Designing an antibody Fv against Psb28

The target is the cyanobacterial Photosystem II reaction center Psb28 protein: MTARIQLAIGIDEEASDVKITRSKDGDTSVAVFFFESPNCMTGPNAATNEILGMYMIDEEGEIITRNVNAKFINGKSAGIEAIHKINGQYEWERFLRFMNRYAEANGMSLNKA

The starting Fv, with its heavy chain (HC) and light chain (LC) each numbered sequentially, is: VH: QVQLVQSGAEVKKPGASVKVSCKASGYTFSYYAISWVRQAPGQGLEWMGVIELLSFTKYAQKLQGRVTMTTDTSTSTAYMELRSLRSDDTAVYYCARPLTLKEEVWGQGTTVTVSS VL: DIQMTQSPSSLSASVGDRVTITCRASEDVGNYVSWYQQKPGKAPKLLIYAADKLGTGVPSRFSGSGSGTDFTLTISSLQPEDFATYYCQQQNRPYTFGQGTKLEIK

In silico complex, binder last:
């Protein structure tokens, strides 16, 4: 199963940017995803799509965050920002597996912050 | 099938170093972390550390400064090096691929004996 | 470090008995606890993950429960092949095993 991200049910998205910040002791991390022109907002059903959160989907199941917000740059809508908090080693390793699969599927490079 | 095969038994003197290898097969090595666990004779399991994607590492506090975990993705092999060996480092050393899809995979173990 | 304390350290039981092993964390670990079975001379085998979920191929007589600081492994009807040492492990920060429980079959 290909790793994918959805903001609205059934609509795959490509993240424009992903920033991951990890605490010095490794106990907590925050991943911030940015979608400059999300498919769910620019496709034929843009007016009716409901953004429920960010769903990170792969062969192991789903990772979900509801912290999804409109982003504005210079007073104009610039896309969607999704914030995913990661607590503890188990969640971190699960998230890393998803991110590696997603990055490979989308031709992205992952970099350590 | 998913498999982790470790290097053979080693006998070392106090103060030396040991480097144990763990060769993976049957899965995409670069997608998964490798954890290292040891067990002294007659004792319980002791987590040593983990090497994760992008070569992130985390080590047990007790071993910080004496242990280094690395990988070579071209050979699908993980390595654990323990330096400044002491007699209480005598143990069986295991590598493991942490839980995925309801499954954990463990290597067969490598006996390291530290004796004068 | 989070300490994991298992009880009992050892026990003897007969085939068919219901066996309960407990594990207490020194601080809240959510449900991030696994249980392992280890037979002499072999690597550990995963039984339970996320406190109550069965690993692949694990018989249904094994079950887990708990959250926070108190966790239990139960074998509902002990079989001869269940002779082993059992370990809990917290996986929240980062990993710590319990000291083990040796189960002997009478």
């Amino acid at each position: 199963m290909t790793a994918r991200i959805q903001l609205a049910i059934g609509i795959d998205e490509e993240a424009s940017d992903v920033k991951i910040t990890r605490s010095k002791d490794g106990d907590t991390s925050v991943a911030v995803f940015f979608f400059e022109s999300p498919n769910c907002m620019t496709g034929p059903n843009a007016a009716t799509n409901e953004i429920l959160g960010m769903y990170m989907i792969d062969e192991e199941g789903e990772i979900i965050t509801r912290n999804v917000n409109a982003k504005f740059i210079n007073g104009k809508s610039a896309g969607i920002e999704a914030i995913h908090k990661i607590n503890g080693q188990y969640e971190w390793e699960r998230f890393l597996r998803f991110m590696n699969r997603y990055a490979e599927a989308n031709g992205m490079s992952l970099n350590k912050a | 099938q998913v498999q982790l095969v470790q290097s053979g038994a080693e006998v070392k003197k106090p103060g030396a170093s040991v480097k144990v290898s763990c060769k993976a097969s049957g899965y995409t090595f670069s997608y998964y972390a490798i954890s290292w666990v040891r067990q002294a004779p007659g004792q319980g399991l002791e987590w040593m550390g983990v090497i994760e994607l992008l070569s992130f590492t985390k080590y047990a506090q007790k071993l910080q400064g004496r242990v280094t975990m690395t990988t070579d993705t071209s050979t699908s092999t993980a390595y654990m090096e323990l330096r400044s060996l002491r007699s209480d480092d005598t143990a069986v050393y295991y590598c493991a691929r942490p839980l995925t899809l309801k499954e954990e995979v463990w290597g067969q173990g490598t006996t390291v004996t530290v004796s004068s | 470090d989070i300490q994991m304390t298992q009880s009992p350290s050892s026990l003897s039981a007969s085939v068919g008995d219901r066996v309960t092993i407990t594990c207490r964390a020194s601080e809240d670990v959510g449900n991030y606890v696994s249980w392992y079975q280890q037979k002499p001379g072999k690597a550990p085998k995963l039984l339970i993950y996320a406190a109550d979920k069965l690993g692949t191929g694990v018989p249904s007589r094994f079950s887990g429960s708990g959250s926070g600081t108190d966790f239990t492994l139960t074998i509902s009807s002990l079989q001869p092949e269940d002779f082993a040492t059992y370990y809990c492990q917290q996986q929240n920060r980062p990993y710590t095993f319990g000291q083990g429980t040796k189960l002997e079959i009478k």

All structures and outcomes here are computed predictions about the binding interface, not measurements.

Round 1 makes the changes LC Asn92Tyr + LC Tyr95Lys in CDR-L3. LC Asn92 shares a backbone hydrogen bond with target Gln89, while LC Tyr95 rests against that glutamine and hydrogen-bonds to target Glu93. The variant's affinity is estimated to be higher than that of the starting design, so it becomes the parent sequence. LC Tyr92 keeps the backbone bond and adds contact with target Gly88, and LC Lys95 forms a salt bridge with target Glu93. Either the added surface or the charge pairing could explain the gain.

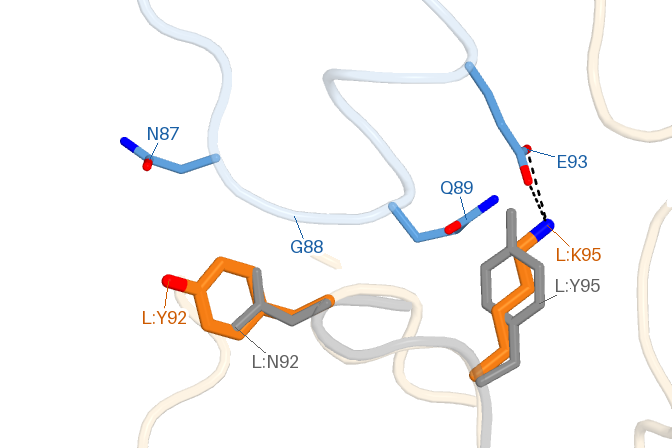
LC Asn92Tyr + LC Tyr95Lys near target Gly88, Gln89 and Glu93, with old side chains gray, new ones orange and target residues blue. Here and below, any dashes link polar atoms that lie close in one sampled model; a bond that most other predictions lack is treated as absent in the text.

Round 2 tries HC Tyr31Arg + LC Arg93Phe. The CDR-H1 tyrosine touches target Asn100 and hydrogen-bonds to target Glu104, and the CDR-L3 arginine forms a salt bridge with target Asp27. The pair makes for a far worse predicted binder, which cannot be reliably placed on the target. Losing the salt bridge is a plausible cause, though neither change is tested alone.

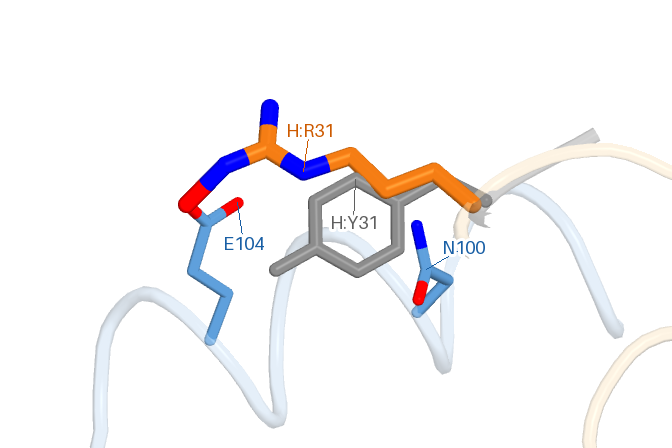
HC Tyr31Arg beside target Asn100 and Glu104.

Round 3 tries HC Tyr32Asp + LC Lys95Tyr. HC Tyr32, in CDR-H1, only grazes target Arg101, while LC Lys95 pairs with target Glu93. Predicted binding is weaker than that of the parent sequence, and the new contacts are uncertain. Restoring tyrosine at LC 95 gives up a charge pair, but the aspartate may also contribute.

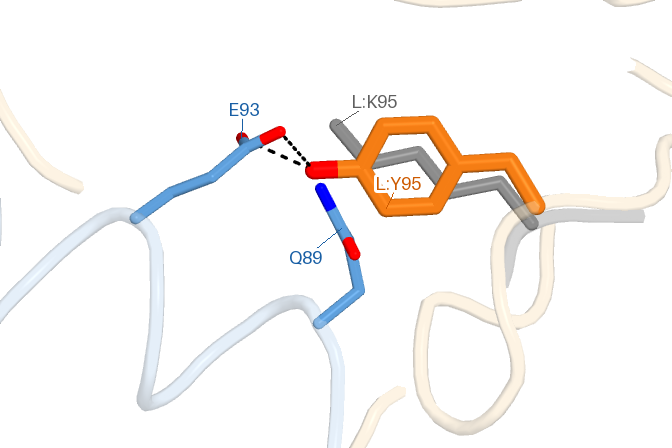
LC Lys95Tyr beside target Gln89 and Glu93.

Round 4 tries HC Lys58Leu + HC Leu101Arg. The CDR-H2 lysine hydrogen-bonds to the backbone of target Asp25, and the CDR-H3 leucine touches target Glu59. I'd call the pair about neutral for predicted binding, and the parent sequence stays. HC Leu58 lies against target Asp25 and Gly26, while HC Arg101 gains a salt bridge to target Glu59 but approaches target Arg101. Repulsion and the lost hydrogen bond may offset the gains.

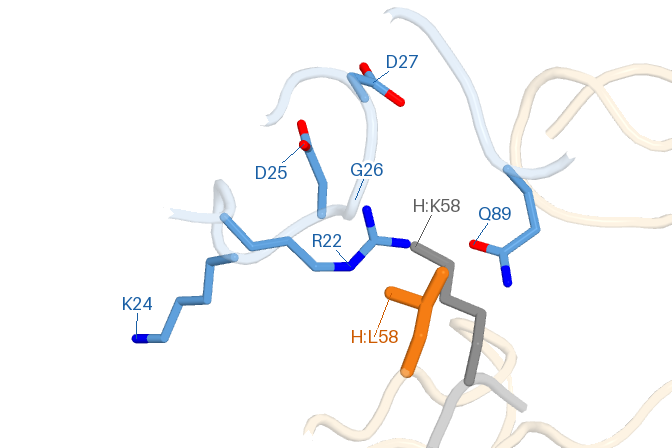
HC Lys58Leu near target Asp25, Gly26 and Asp27.

Round 5 tries HC Leu53Ile + LC Tyr92Gln. The CDR-H2 leucine contacts target Asn100, and the tyrosine meets target Gly88 and the backbone of target Gln89. Affinity is estimated to be far lower than that of the parent sequence, with no dependable bound arrangement. Isoleucine's branching near the backbone may fit poorly, or the aromatic ring at LC 92 may be missed.

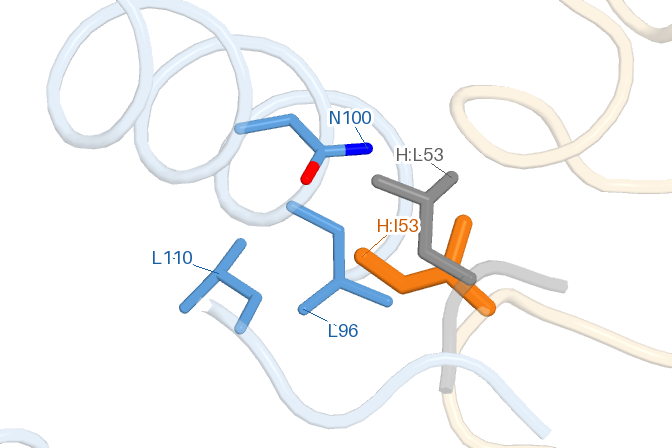
HC Leu53Ile among target Leu96, Asn100 and Leu110.

Round 6 tries LC Tyr92Asn + LC Pro94Asp, replacing CDR-L3 residues that lean on target Gly88 and Gln89, respectively. This makes for a worse predicted binder, whose placement is unclear. The changes remove both an aromatic contact and proline's backbone constraint, and either loss could unsettle the loop.

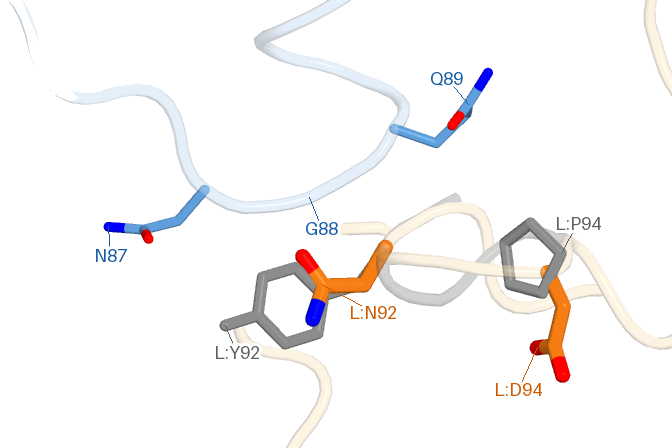
LC Tyr92Asn + LC Pro94Asp near target Asn87, Gly88 and Gln89.

Round 7 tries HC Pro98Ile in CDR-H3, where the proline hardly reaches target Glu93. Modelled binding is stronger than that of the parent sequence, and the change is carried forward. HC Ile98 settles against target Arg97. The backbone hydrogen bond of HC Leu99 moves from target Arg97 to target Arg101, and HC Thr100 and HC Leu101 now engage target Glu60. This single change earns the credit, probably through both added nonpolar contact and a resettled loop.

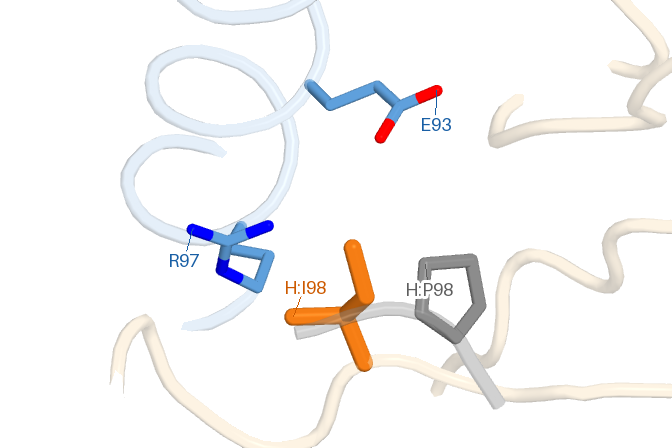
HC Pro98Ile beside target Glu93 and Arg97.

Round 8 tries HC Tyr31Ala, removing a ring that lies against target Asn100. I'd call it roughly neutral for predicted binding, and it is not kept. The alanine only brushes target Asn100, while HC Tyr32 picks up contact with target Arg97. The ring at HC 31 seems dispensable, perhaps because its neighbor compensates.

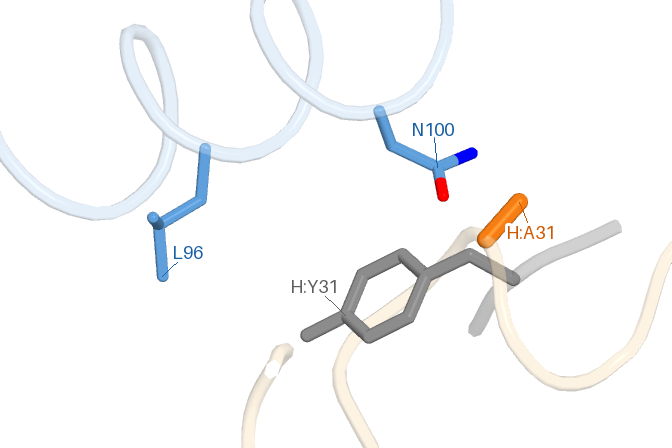
HC Tyr31Ala near target Leu96 and Asn100.

Round 9 tries HC Leu53Phe + HC Leu101Asp. HC Leu53 touches target Leu96 and Asn100, and HC Leu101 touches target Glu60, Tyr90 and Arg94. The pair makes for a better predicted binder and joins the parent sequence. HC Phe53 spreads across target Met99, Asn100 and Leu110, a largely nonpolar patch suited to a ring. HC Asp101 keeps a backbone hydrogen bond to target Glu60 and gains a hydrogen bond to target Tyr90. Together these gains apparently outweigh placing a negative charge near target Glu60.

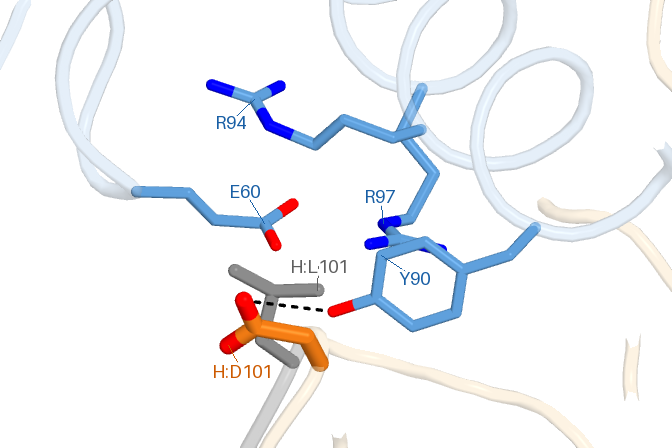
HC Leu101Asp among target Glu60, Tyr90, Arg94 and Arg97.

Round 10 tries LC Tyr32Ile + LC Pro94His. The CDR-L1 tyrosine lies against target Tyr90 and Glu91, hydrogen-bonding to the latter, and the proline touches target Gln89. I'd call this a heavy loser for predicted binding, and no trustworthy complex emerges. Isoleucine cannot supply that hydrogen bond, and histidine may disturb CDR-L3.

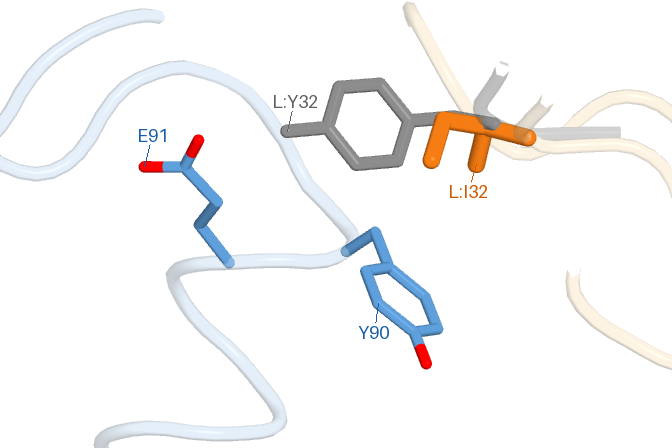
LC Tyr32Ile beside target Tyr90 and Glu91.

Round 11 tries HC Tyr31Gln + LC Pro94Glu. The tyrosine now hydrogen-bonds through its backbone to target Asn100, and the proline rests on target Gln89. Affinity is estimated to be lower than that of the parent sequence. HC Gln31 preserves the backbone bond, whereas LC Glu94 loses proline's contact and sits near the negative target Asp27. Since HC 31 also tolerates alanine, the glutamate is the likelier cause.

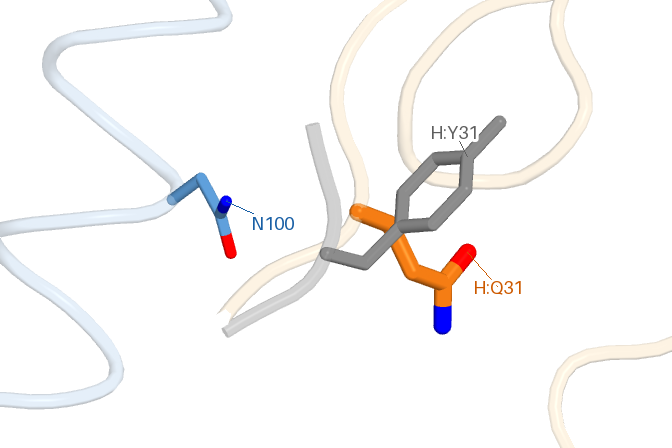
HC Tyr31Gln beside target Asn100.

Round 12 tries LC Gln91Asp. This CDR-L3 glutamine nestles against target Tyr90, and their backbones share a hydrogen bond. The change makes for a far worse predicted binder, with no reliable binding geometry. The shorter aspartate may lose that fit while bringing negative charge toward target Glu91 and Glu93.

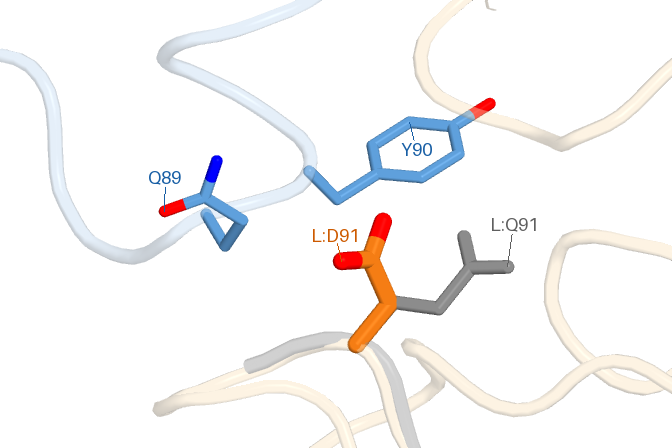
LC Gln91Asp, overlaid on the parent's pose, beside target Gln89 and Tyr90.

Round 13 tries LC Gln91Asp + LC Pro94Gly, replacing residues that contact target Tyr90 and Gln89, respectively. Predicted binding is far weaker than that of the parent sequence, and the contacts are again unresolved. Glycine's flexibility offers no rescue, and the aspartate alone could account for the loss.

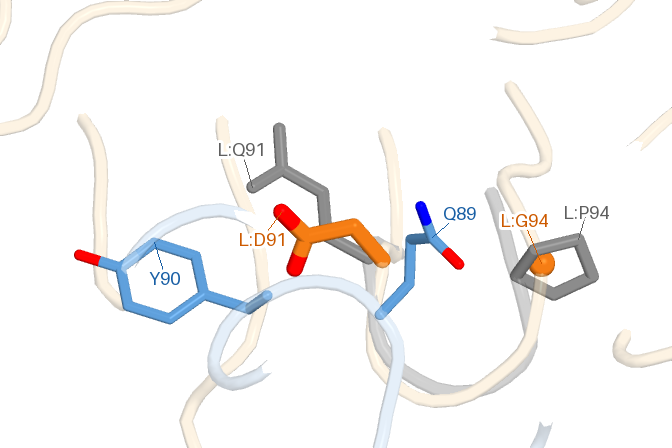
LC Gln91Asp + LC Pro94Gly, overlaid on the parent's pose, beside target Gln89 and Tyr90.

Round 14 tries HC Ser30Glu + HC Phe53Ile. The CDR-H1 serine skims target Asn100 and Glu104, while the phenylalanine covers target Met99, Asn100 and Leu110. I'd call the pair a loser for predicted binding. HC Glu30 just reaches target Glu104, and HC Ile53 holds no consistent contact. Losing the ring's packing is the likely reason, although the added acid may share the blame.

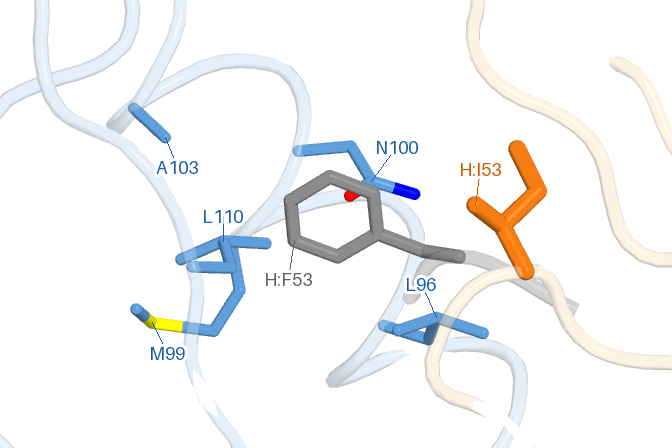
HC Phe53Ile near target Met99, Asn100 and Leu110.

Round 15 tries HC Tyr32Phe + LC Arg93Asn. The tyrosine lightly touches target Asn100 and Arg101. The arginine forms a salt bridge with target Asp27 and hydrogen-bonds to that residue's backbone and to target Asn87. Affinity is estimated to be far lower than that of the parent sequence, and the bound position is uncertain. Short, neutral asparagine probably cannot replace arginine's network, though the changes are not separated.

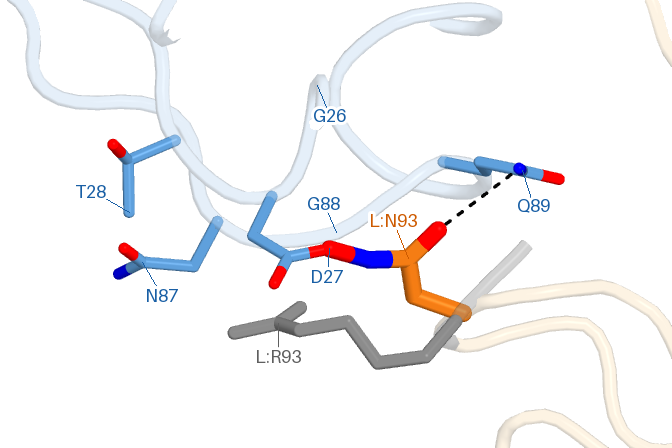
LC Arg93Asn near target Asp27 and Asn87.

The best design is the one from round 9, predicted to bind far better than the start, with moderate confidence in its modelled interface. It carries HC Leu53Phe + HC Pro98Ile + HC Leu101Asp + LC Asn92Tyr + LC Tyr95Lys: VH: QVQLVQSGAEVKKPGASVKVSCKASGYTFSYYAISWVRQAPGQGLEWMGVIEFLSFTKYAQKLQGRVTMTTDTSTSTAYMELRSLRSDDTAVYYCARILTDKEEVWGQGTTVTVSS VL: DIQMTQSPSSLSASVGDRVTITCRASEDVGNYVSWYQQKPGKAPKLLIYAADKLGTGVPSRFSGSGSGTDFTLTISSLQPEDFATYYCQQQYRPKTFGQGTKLEIK

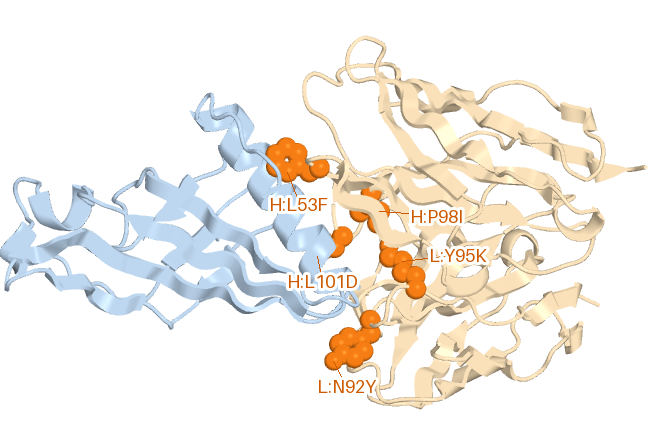
The whole final complex, with the target pale blue, the binder pale orange and side chains that differ from the start as orange spheres.

The predictions favor a CDR-L3 that follows target Asn87 through Tyr90, with glutamine at LC 91, tyrosine at LC 92 and proline at LC 94. They favor positive side chains at LC 93 and LC 95, facing target Asp27 and Glu93, and a hydrogen-bonding ring at LC 32 for target Glu91. On the heavy chain, they favor an aromatic at HC 53 against target Met99 and Leu110, isoleucine at HC 98 against target Arg97, and a hydrogen-bond partner for target Tyr90 at HC 101. HC 31 appears more forgiving.

The predictions disfavor aspartate at LC 91, acids at LC 94, isoleucine at HC 53 and the loss of either CDR-L3 salt bridge. Only the lessons at LC 91, HC 98 and HC 31 rest on single changes, and the others are inferred from pairs.